# Editing a minibinder against VPS25

The target is vacuolar protein-sorting-associated protein 25 (VPS25), from Metazoa.

Target sequence: MSFEWPWQYNFPPFFTLQPNVDTRQKQLAAWCSLVLSYCRHRKLYTLDVLEAQESPVFNNKKIERKLSVEAIQVVFEELRKKGNLEWLDKNKSRCLIMWRRPEEWGKLIYQWVSKNGMVNSVFTLYELANGDDTEKEEFHGLEDWMLLRSLQALQTDGKAEIITMDDGKGVKFF

Starting binder: MTEEEIEEFIELVEEFLESNDEESLEMAMEMYYYELDDYYELISRVKNPKLKEIMLIVYEELENQ

Modelled complex:
């Protein structure tokens, strides 16, 4: 499925932080929405700011406009305030992107387990994220850190127990 | 702005108006207000009365801040 760009993406002033506070708030909201939908479309869970600047989301080559590194950091800080981003370093150069929160991922995983009658079964994390049985599921391909946070949310709700195995982790659903 | 740039701007915005709502057009004009040196002068060049009205609303809102 092709990605649908919002109308703002084709307007050159969108790529310069606006000086008026009210206008900038609307601009940042649109950027946050765009970043989250782009990352969902591309299945991106981590970003490096300099690499992201050269990607299509921040670099519209058709109109020759690119969001500055400083502006990207402003957008990402707004995403952090909303709970959709976590900085990995003090210089704000790398981050985790949570276009879907761990609790929501946990619900999708539990629904799949319940639908297939696999409550009380034990899974490895690999079987959930990369196993043949989950190949069609949206959570297939989740990075380990997001999968673990999602399972921890289920454990807090009493719906799963994370189990330490030889060189890895497993999970049992209830 | 050159005469060609003015014509391209007006064409772009009038095309946008045909396919988008007025709220989106207001946001677009707010962004252009700070980008264009001659925003108020450009209002006089606009023939479409709806677009002219929206540009004037945006101009007055931002000039009073």
């Amino acid at each position: 499925m092709s990605f649908e760009w919002p109308w703002q993406y084709n307007f050159p002033p969108f790529f310069t932080l606006q000086p008026n506070v009210d206008t900038r708030q609307k601009q940042l909201a649109a950027w946050c929405s765009l970043v989250l939908s782009y990352c969902r479309h591309r299945k991106l869970y981590t970003l490096d700011v300099l690499e992201a600047q050269e990607s299509p989301v921040f670099n519209n080559k058709k109109i020759e406009r690119k969001l500055s590194v400083e502006a990207i950091q402003v957008v990402f800080e707004e995403l952090r305030k909303k709970g959709n981003l976590e900085w990995l370093d003090k210089n704000k150069s790398r981050c985790l992107i949570m276009w879907r929160r761990p609790e929501e991922w946990g619900k999708l995983i539990y629904q799949w387990v319940s639908k297939n009658g696999m409550v009380n079964s034990v899974f490895t994390l690999y079987e959930l994220a990369n196993g043949d049985d989950t190949e069609k599921e949206e959570f297939h391909g989740l990075e380990d850190w997001m999968l673990l946070r999602s399972l921890q949310a289920l454990q807090t709700d009493g719906k799963a127990e994370i189990i330490t195995m030889d060189d890895g982790k497993g999970v049992k659903f209830f | 702005m050159t005469e060609e740039e003015i014509e391209e701007f007006i064409e772009l915005v009038e095309e946008f108006l045909e396919s988008n709502d007025e709220e989106s057009l207001e946001m677009a004009m707010e962004m252009y207000y700070y980008e264009l040196d001659d925003y108020y002068e450009l209002i006089s060049r606009v023939k479409n009365p709806k677009l002219k009205e929206i540009m004037l609303i945006v101009y007055e809102e931002l000039e009073n801040q």

All structures and binding effects described here come from a prediction model, not from laboratory measurement.

## Round 1: F16R/E35V

The F16R/E35V variant is predicted to be a poorer binder. In the starting design, binder F16 rests against target W7 and F11, and binder E35 against target P13. The variant cannot be placed reliably on the target. Putting a charge into an aromatic cluster is a plausible cost, though either edit could be responsible.

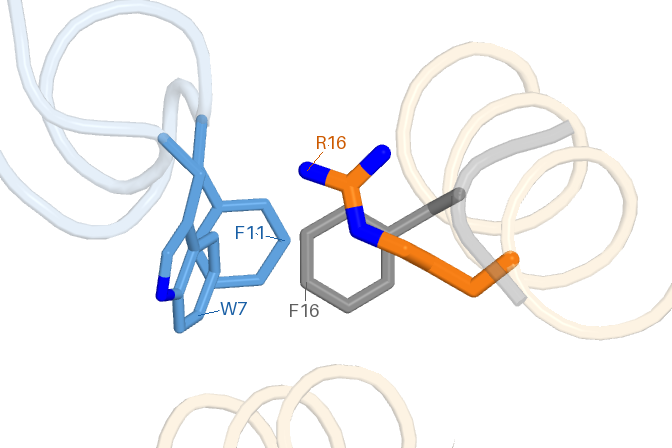
F16R beside target W7 and F11, with the old side chain gray, the new one orange and target residues blue. Throughout, dashed lines are the polar contacts of just the one model drawn; the text follows the consensus of the predictions, so the two can differ.

## Round 2: E30Y/Y32K

With E30Y/Y32K in place, predicted binding is weaker than for the starting design. Binder E30 forms a salt bridge with target K26, which tyrosine cannot do. Binder Y32 covers target F11 and P13, a nonpolar surface ill suited to a charged lysine. The model finds no dependable binding mode.

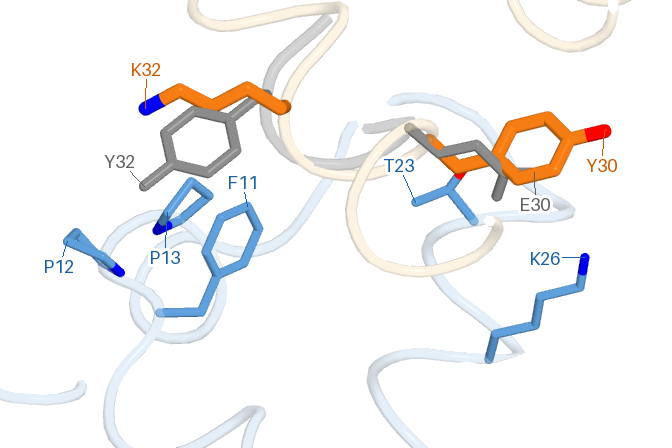
E30Y/Y32K with target F11, P12, P13, T23 and K26.

## Round 3: M27S/L62I

M27S/L62I appears to impair binding in the model. Binder M27, on helix 2, reaches target W7 and K26, while L62, on helix 4, only grazes target N20 and T23. Serine is probably too short to fill the methionine's space, but the variant's placement is too uncertain to check. The starting design remains the current lead.

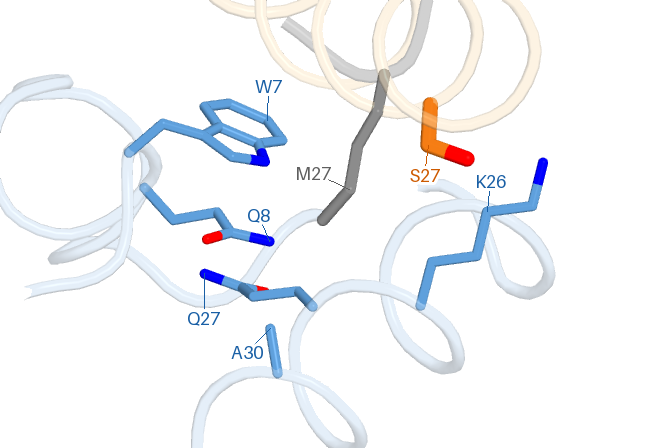
M27S with target W7, Q8, K26, Q27 and A30.

## Round 4: E8D/M27F

Under E8D/M27F, predicted affinity rises sharply. Binder F27 keeps the methionine's contacts with target W7 and K26 and extends to T23 and Q27. Binder L12 also meets target F11.

Binder position 8 has no lasting contact before or after, so the broad, rigid phenylalanine ring is the likelier cause, although neither edit is tested alone. Both pass into the current lead.

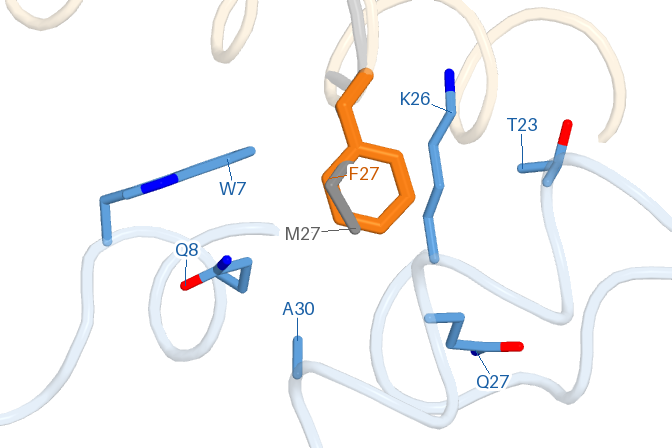
M27F with target W7, Q8, T23, K26, Q27 and A30.

## Round 5: L25A/Y32K

For L25A/Y32K, the predicted verdict is a much poorer binder, with no reliable placement. Lysine again replaces the binder ring that covers target F11 and P13. Binder L25 makes no lasting target contact, but shortening it could disturb the binder's own fold.

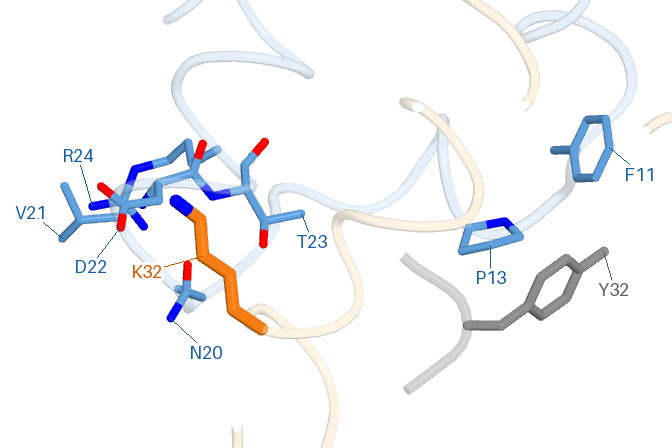
Y32K, laid onto the earlier design's pose, with target F11, P13, N20, V21, D22, T23 and R24.

## Round 6: S24W/F27W

With S24W/F27W, predicted binding is far weaker than for the current lead. Binder S24 and F27 both touch target W7, and F27 also lies against T23, K26 and Q27. Two tryptophans may overcrowd this area, though the model gives no trustworthy complex to inspect.

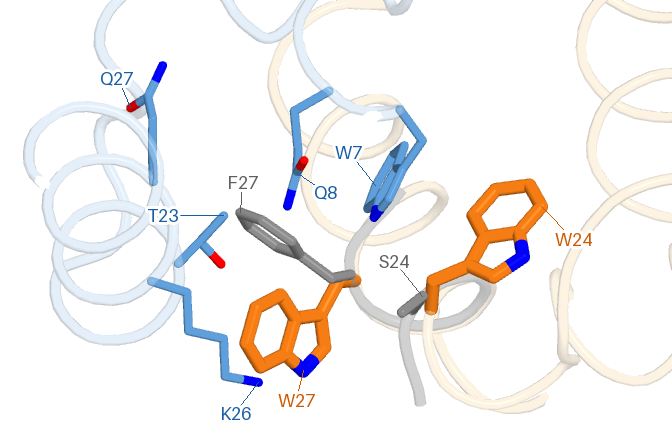
S24W/F27W with target W7, Q8, T23, K26 and Q27.

## Round 7: L62F

L62F is predicted to improve binding. Where the binder's leucine only brushes target N20, phenylalanine settles against it, probably because the larger ring spans the gap. Binder E30 gains contact with target T23, while binder Y34 stops resting on N20. This single edit earns the credit and joins the current lead.

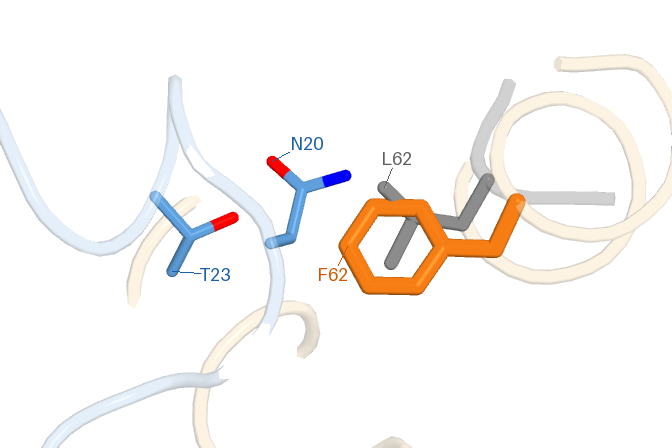
L62F with target N20 and T23.

## Round 8: Y32F

Under Y32F, predicted affinity falls. The edit removes only the hydroxyl from binder Y32, and the ring still touches target F11 and P13. The contacts do not explain the decline, and the current lead keeps its tyrosine.

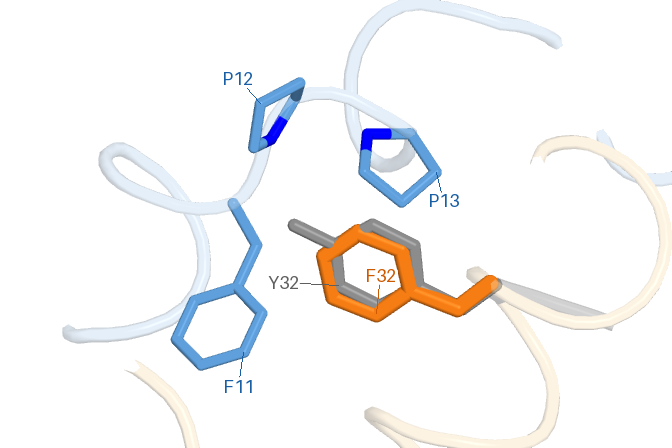
Y32F with target F11, P12 and P13.

## Round 9: E14T/F16L

The E14T/F16L variant is predicted to be a much poorer binder. On helix 1, binder L16 keeps the phenylalanine's contact with target W7 but loses F11. Binder F9 and M31 now reach target F11, and L12 reaches W7, yet these new contacts do not rescue the design. Binder position 14 has no lasting target contact, but threonine favors helices less than glutamate does, so both edits may contribute.

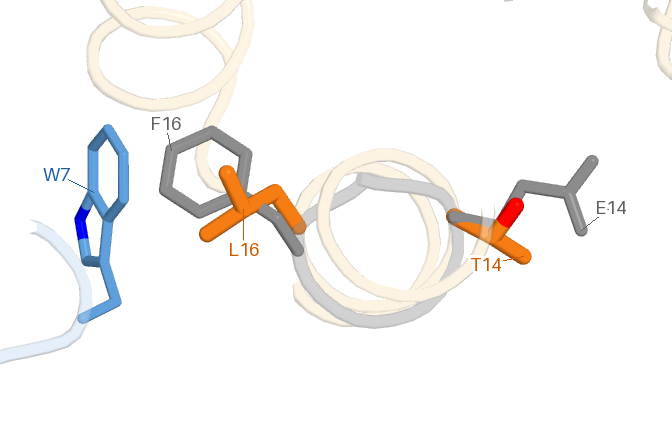
E14T/F16L near target W7, with the old binder laid onto the new pose.

## Round 10: F16L/Y32F

With F16L/Y32F, predicted binding is weaker than for the current lead. Binder L16 again holds target W7 without F11, and binder F32 holds target F11 without P13. A new hydrogen bond from binder S24 to target W7, and contact between binder M31 and target F11, apparently fail to compensate. Since Y32F is unfavorable alone on this lead, the cost of F16L remains unclear.

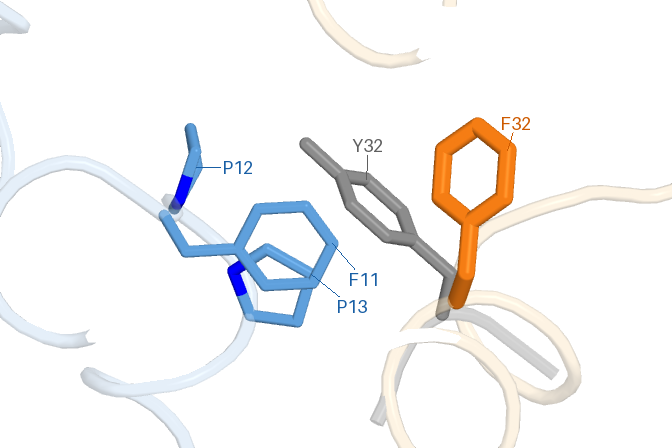
Y32F with target F11, P12 and P13.

## Round 11: I6M/E22Y

I6M/E22Y appears to improve binding in the model. Neither binder position has a lasting target contact before or after. Elsewhere, binder F9 and M31 gain target F11, L12 gains W7, and F16 loses F11.

The edits may subtly change how the helices sit. However, the same shifts accompany the predicted drop in round 9, so they do not explain this gain. Both edits enter the current lead.

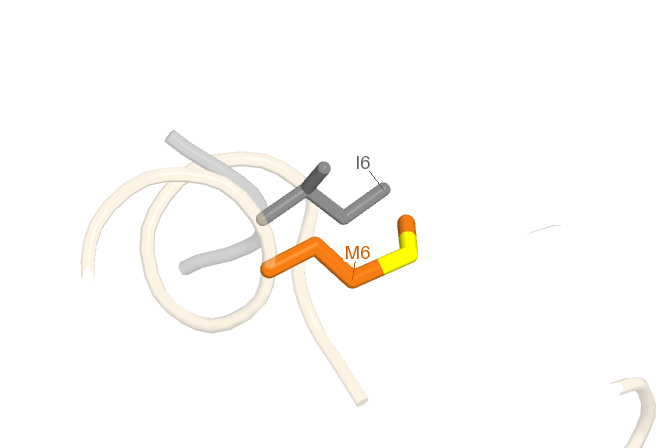
I6M, with the old binder laid onto the new pose and no target residue near enough to draw.

## Round 12: F16L/Y32F

Under F16L/Y32F, now applied to the updated lead, predicted affinity falls again. Binder position 16 touches target W7 with either side chain, though leucine offers less flat surface. Binder F32 keeps target F11 but loses P13. Thinner coverage of these target rings may account for the decline.

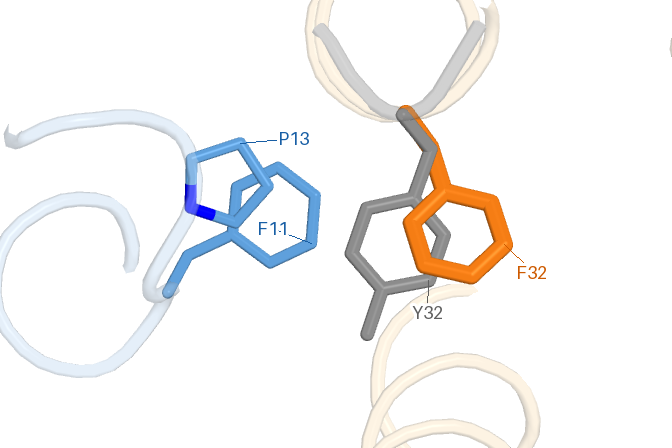
Y32F with target F11 and P13.

## Round 13: F27Y/E35V

For F27Y/E35V, the prediction is a much poorer binder whose position cannot be resolved. Tyrosine adds a hydroxyl to the binder ring lying among target W7, T23, K26 and Q27, where it may lack room or a hydrogen-bond partner. Valine replaces binder E35 beside target P13 and is a weaker helix former. Either change could matter.

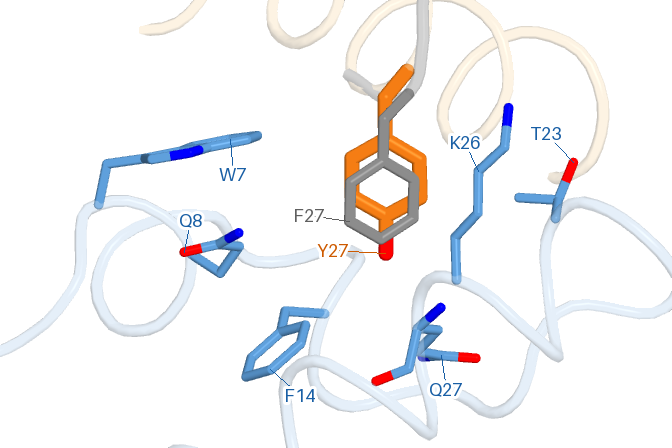
F27Y with target W7, Q8, F14, T23, K26 and Q27.

## Round 14: E30T/E35R

With E30T/E35R, predicted binding is far weaker than for the current lead. In the lead, binder E30 touches and hydrogen-bonds to target T23 and pairs with target K26. Threonine is shorter and uncharged, while arginine reverses the binder's charge beside target P13. No reliable complex emerges, plausibly because both acidic groups are gone.

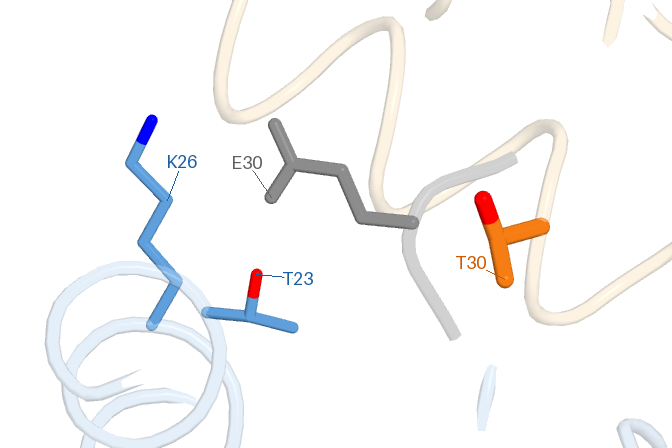
E30T with target T23 and K26.

## Round 15: A28W/E30N

A28W/E30N is predicted to impair binding severely, leaving the binding mode uncertain. Binder A28 sits close against target W7 and F11, where tryptophan probably cannot fit. Asparagine at binder position 30 can form hydrogen bonds but cannot replace the salt bridge to target K26.

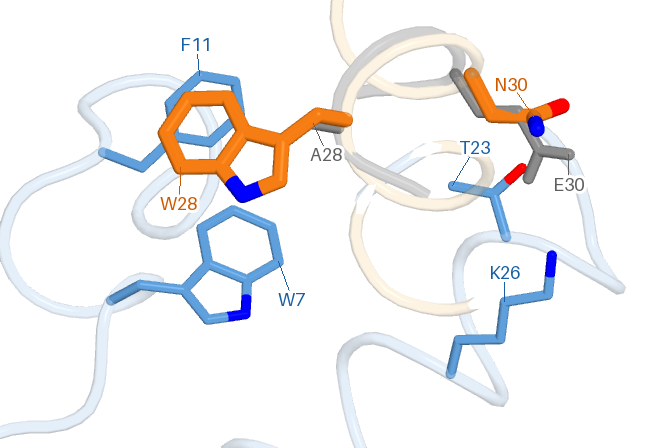
A28W/E30N, laid onto the earlier design's pose, with target W7, F11, T23 and K26.

## Round 16: Y32D

Under Y32D, predicted affinity drops. Binder position 32 gives up target F11 and P13 for a hydrogen bond to target Q18 involving the backbone. The interface also shifts: binder F27 gains target Q8, F14 and A30, while both F27 and E30 lose target T23. The ring therefore seems to help hold the binder in position, and the current lead retains it.

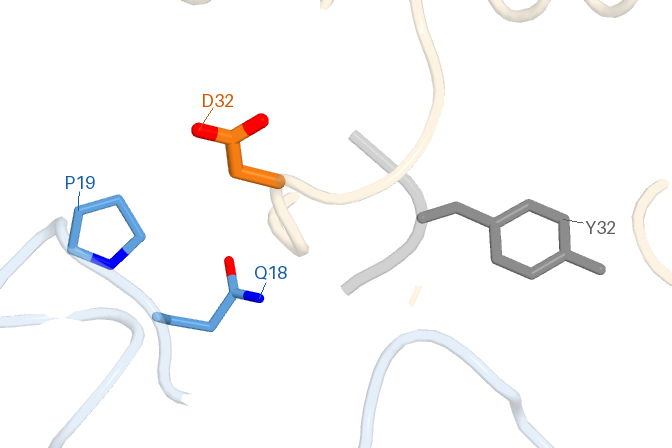
Y32D with target Q18 and P19, with the old binder laid onto the new pose.

## Round 17: S24N/Y32F

The S24N/Y32F variant is predicted to be a better binder. Binder N24 keeps the serine's contact with target W7 and adds a hydrogen bond to it, perhaps helped by its longer reach. Binder F32 retains target F11 but loses P13.

Y32F alone lowers predicted affinity on an earlier lead, so S24N is the likelier source of the gain, though it is not tested separately. Both edits join the current lead.

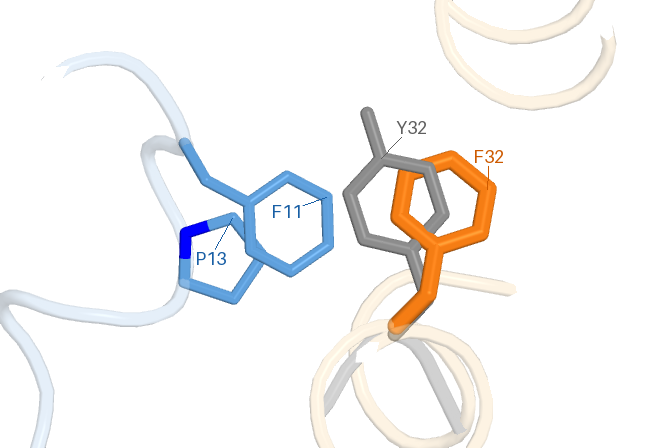
Y32F with target F11 and P13.

## Round 18: F27L/E35K

With F27L/E35K, predicted binding is far weaker than for the current lead. Binder L27 keeps target W7 and K26 but no longer reaches T23 or Q27. Binder K35 leaves target P13 and sits near target R65, where like charges should repel. Binder A28, M31 and F62 also lose target F11, P13 and N20, respectively. A smaller anchor and charge repulsion may together loosen the interface.

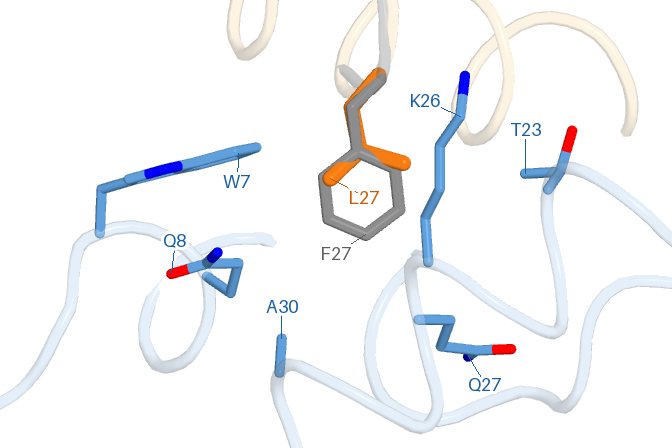
F27L with target W7, Q8, T23, K26, Q27 and A30.

## The final design

The best design is the lead from round 17, carrying I6M/E8D/E22Y/S24N/M27F/Y32F/L62F. Its predicted binding is far stronger than the starting design's, and its interface is modelled with confidence.

Final binder: MTEEEMEDFIELVEEFLESNDYENLEFAMEMFYYELDDYYELISRVKNPKLKEIMLIVYEEFENQ

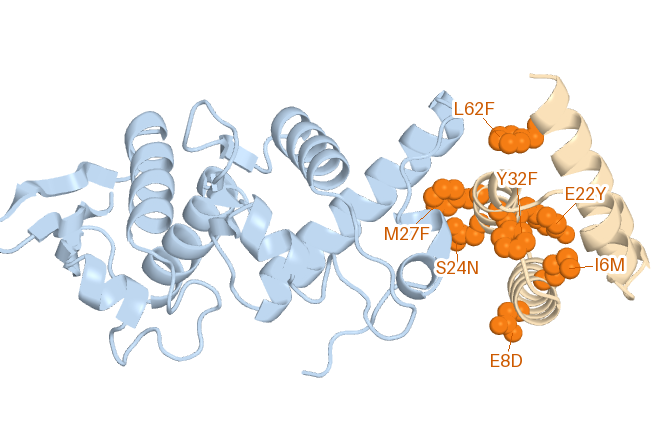
The final complex, with the target pale blue, the binder pale orange and side chains that differ from the start shown as orange spheres.

## What the predictions favor against VPS25

The predictions favor nonpolar coverage of target W7, F11 and P13. Binder helix 2 supplies much of it through M31, which also reaches target F14 and Q18, a small A28 and an aromatic residue at 32. Tyrosine is preferred there in the only direct comparison, although the final design carries phenylalanine. Helix 1 adds F9, L12 and F16. At binder position 27, phenylalanine fares best, spanning target W7, T23, K26 and Q27.

Around this core, the favored binder has N24 hydrogen-bonding to target W7, E30 engaging target T23 and K26, and E35 beside target P13. Binder Y34 rests on target P19, while F62 and a hydrogen bond from Q65 secure target N20.

The predictions argue against tryptophan at binder positions 24 and 28, replacing F16 or F27, charge at 32, losing the acid at 30, and valine or positive charge at 35. Most of these warnings come from paired edits, so they are less certain for any single position.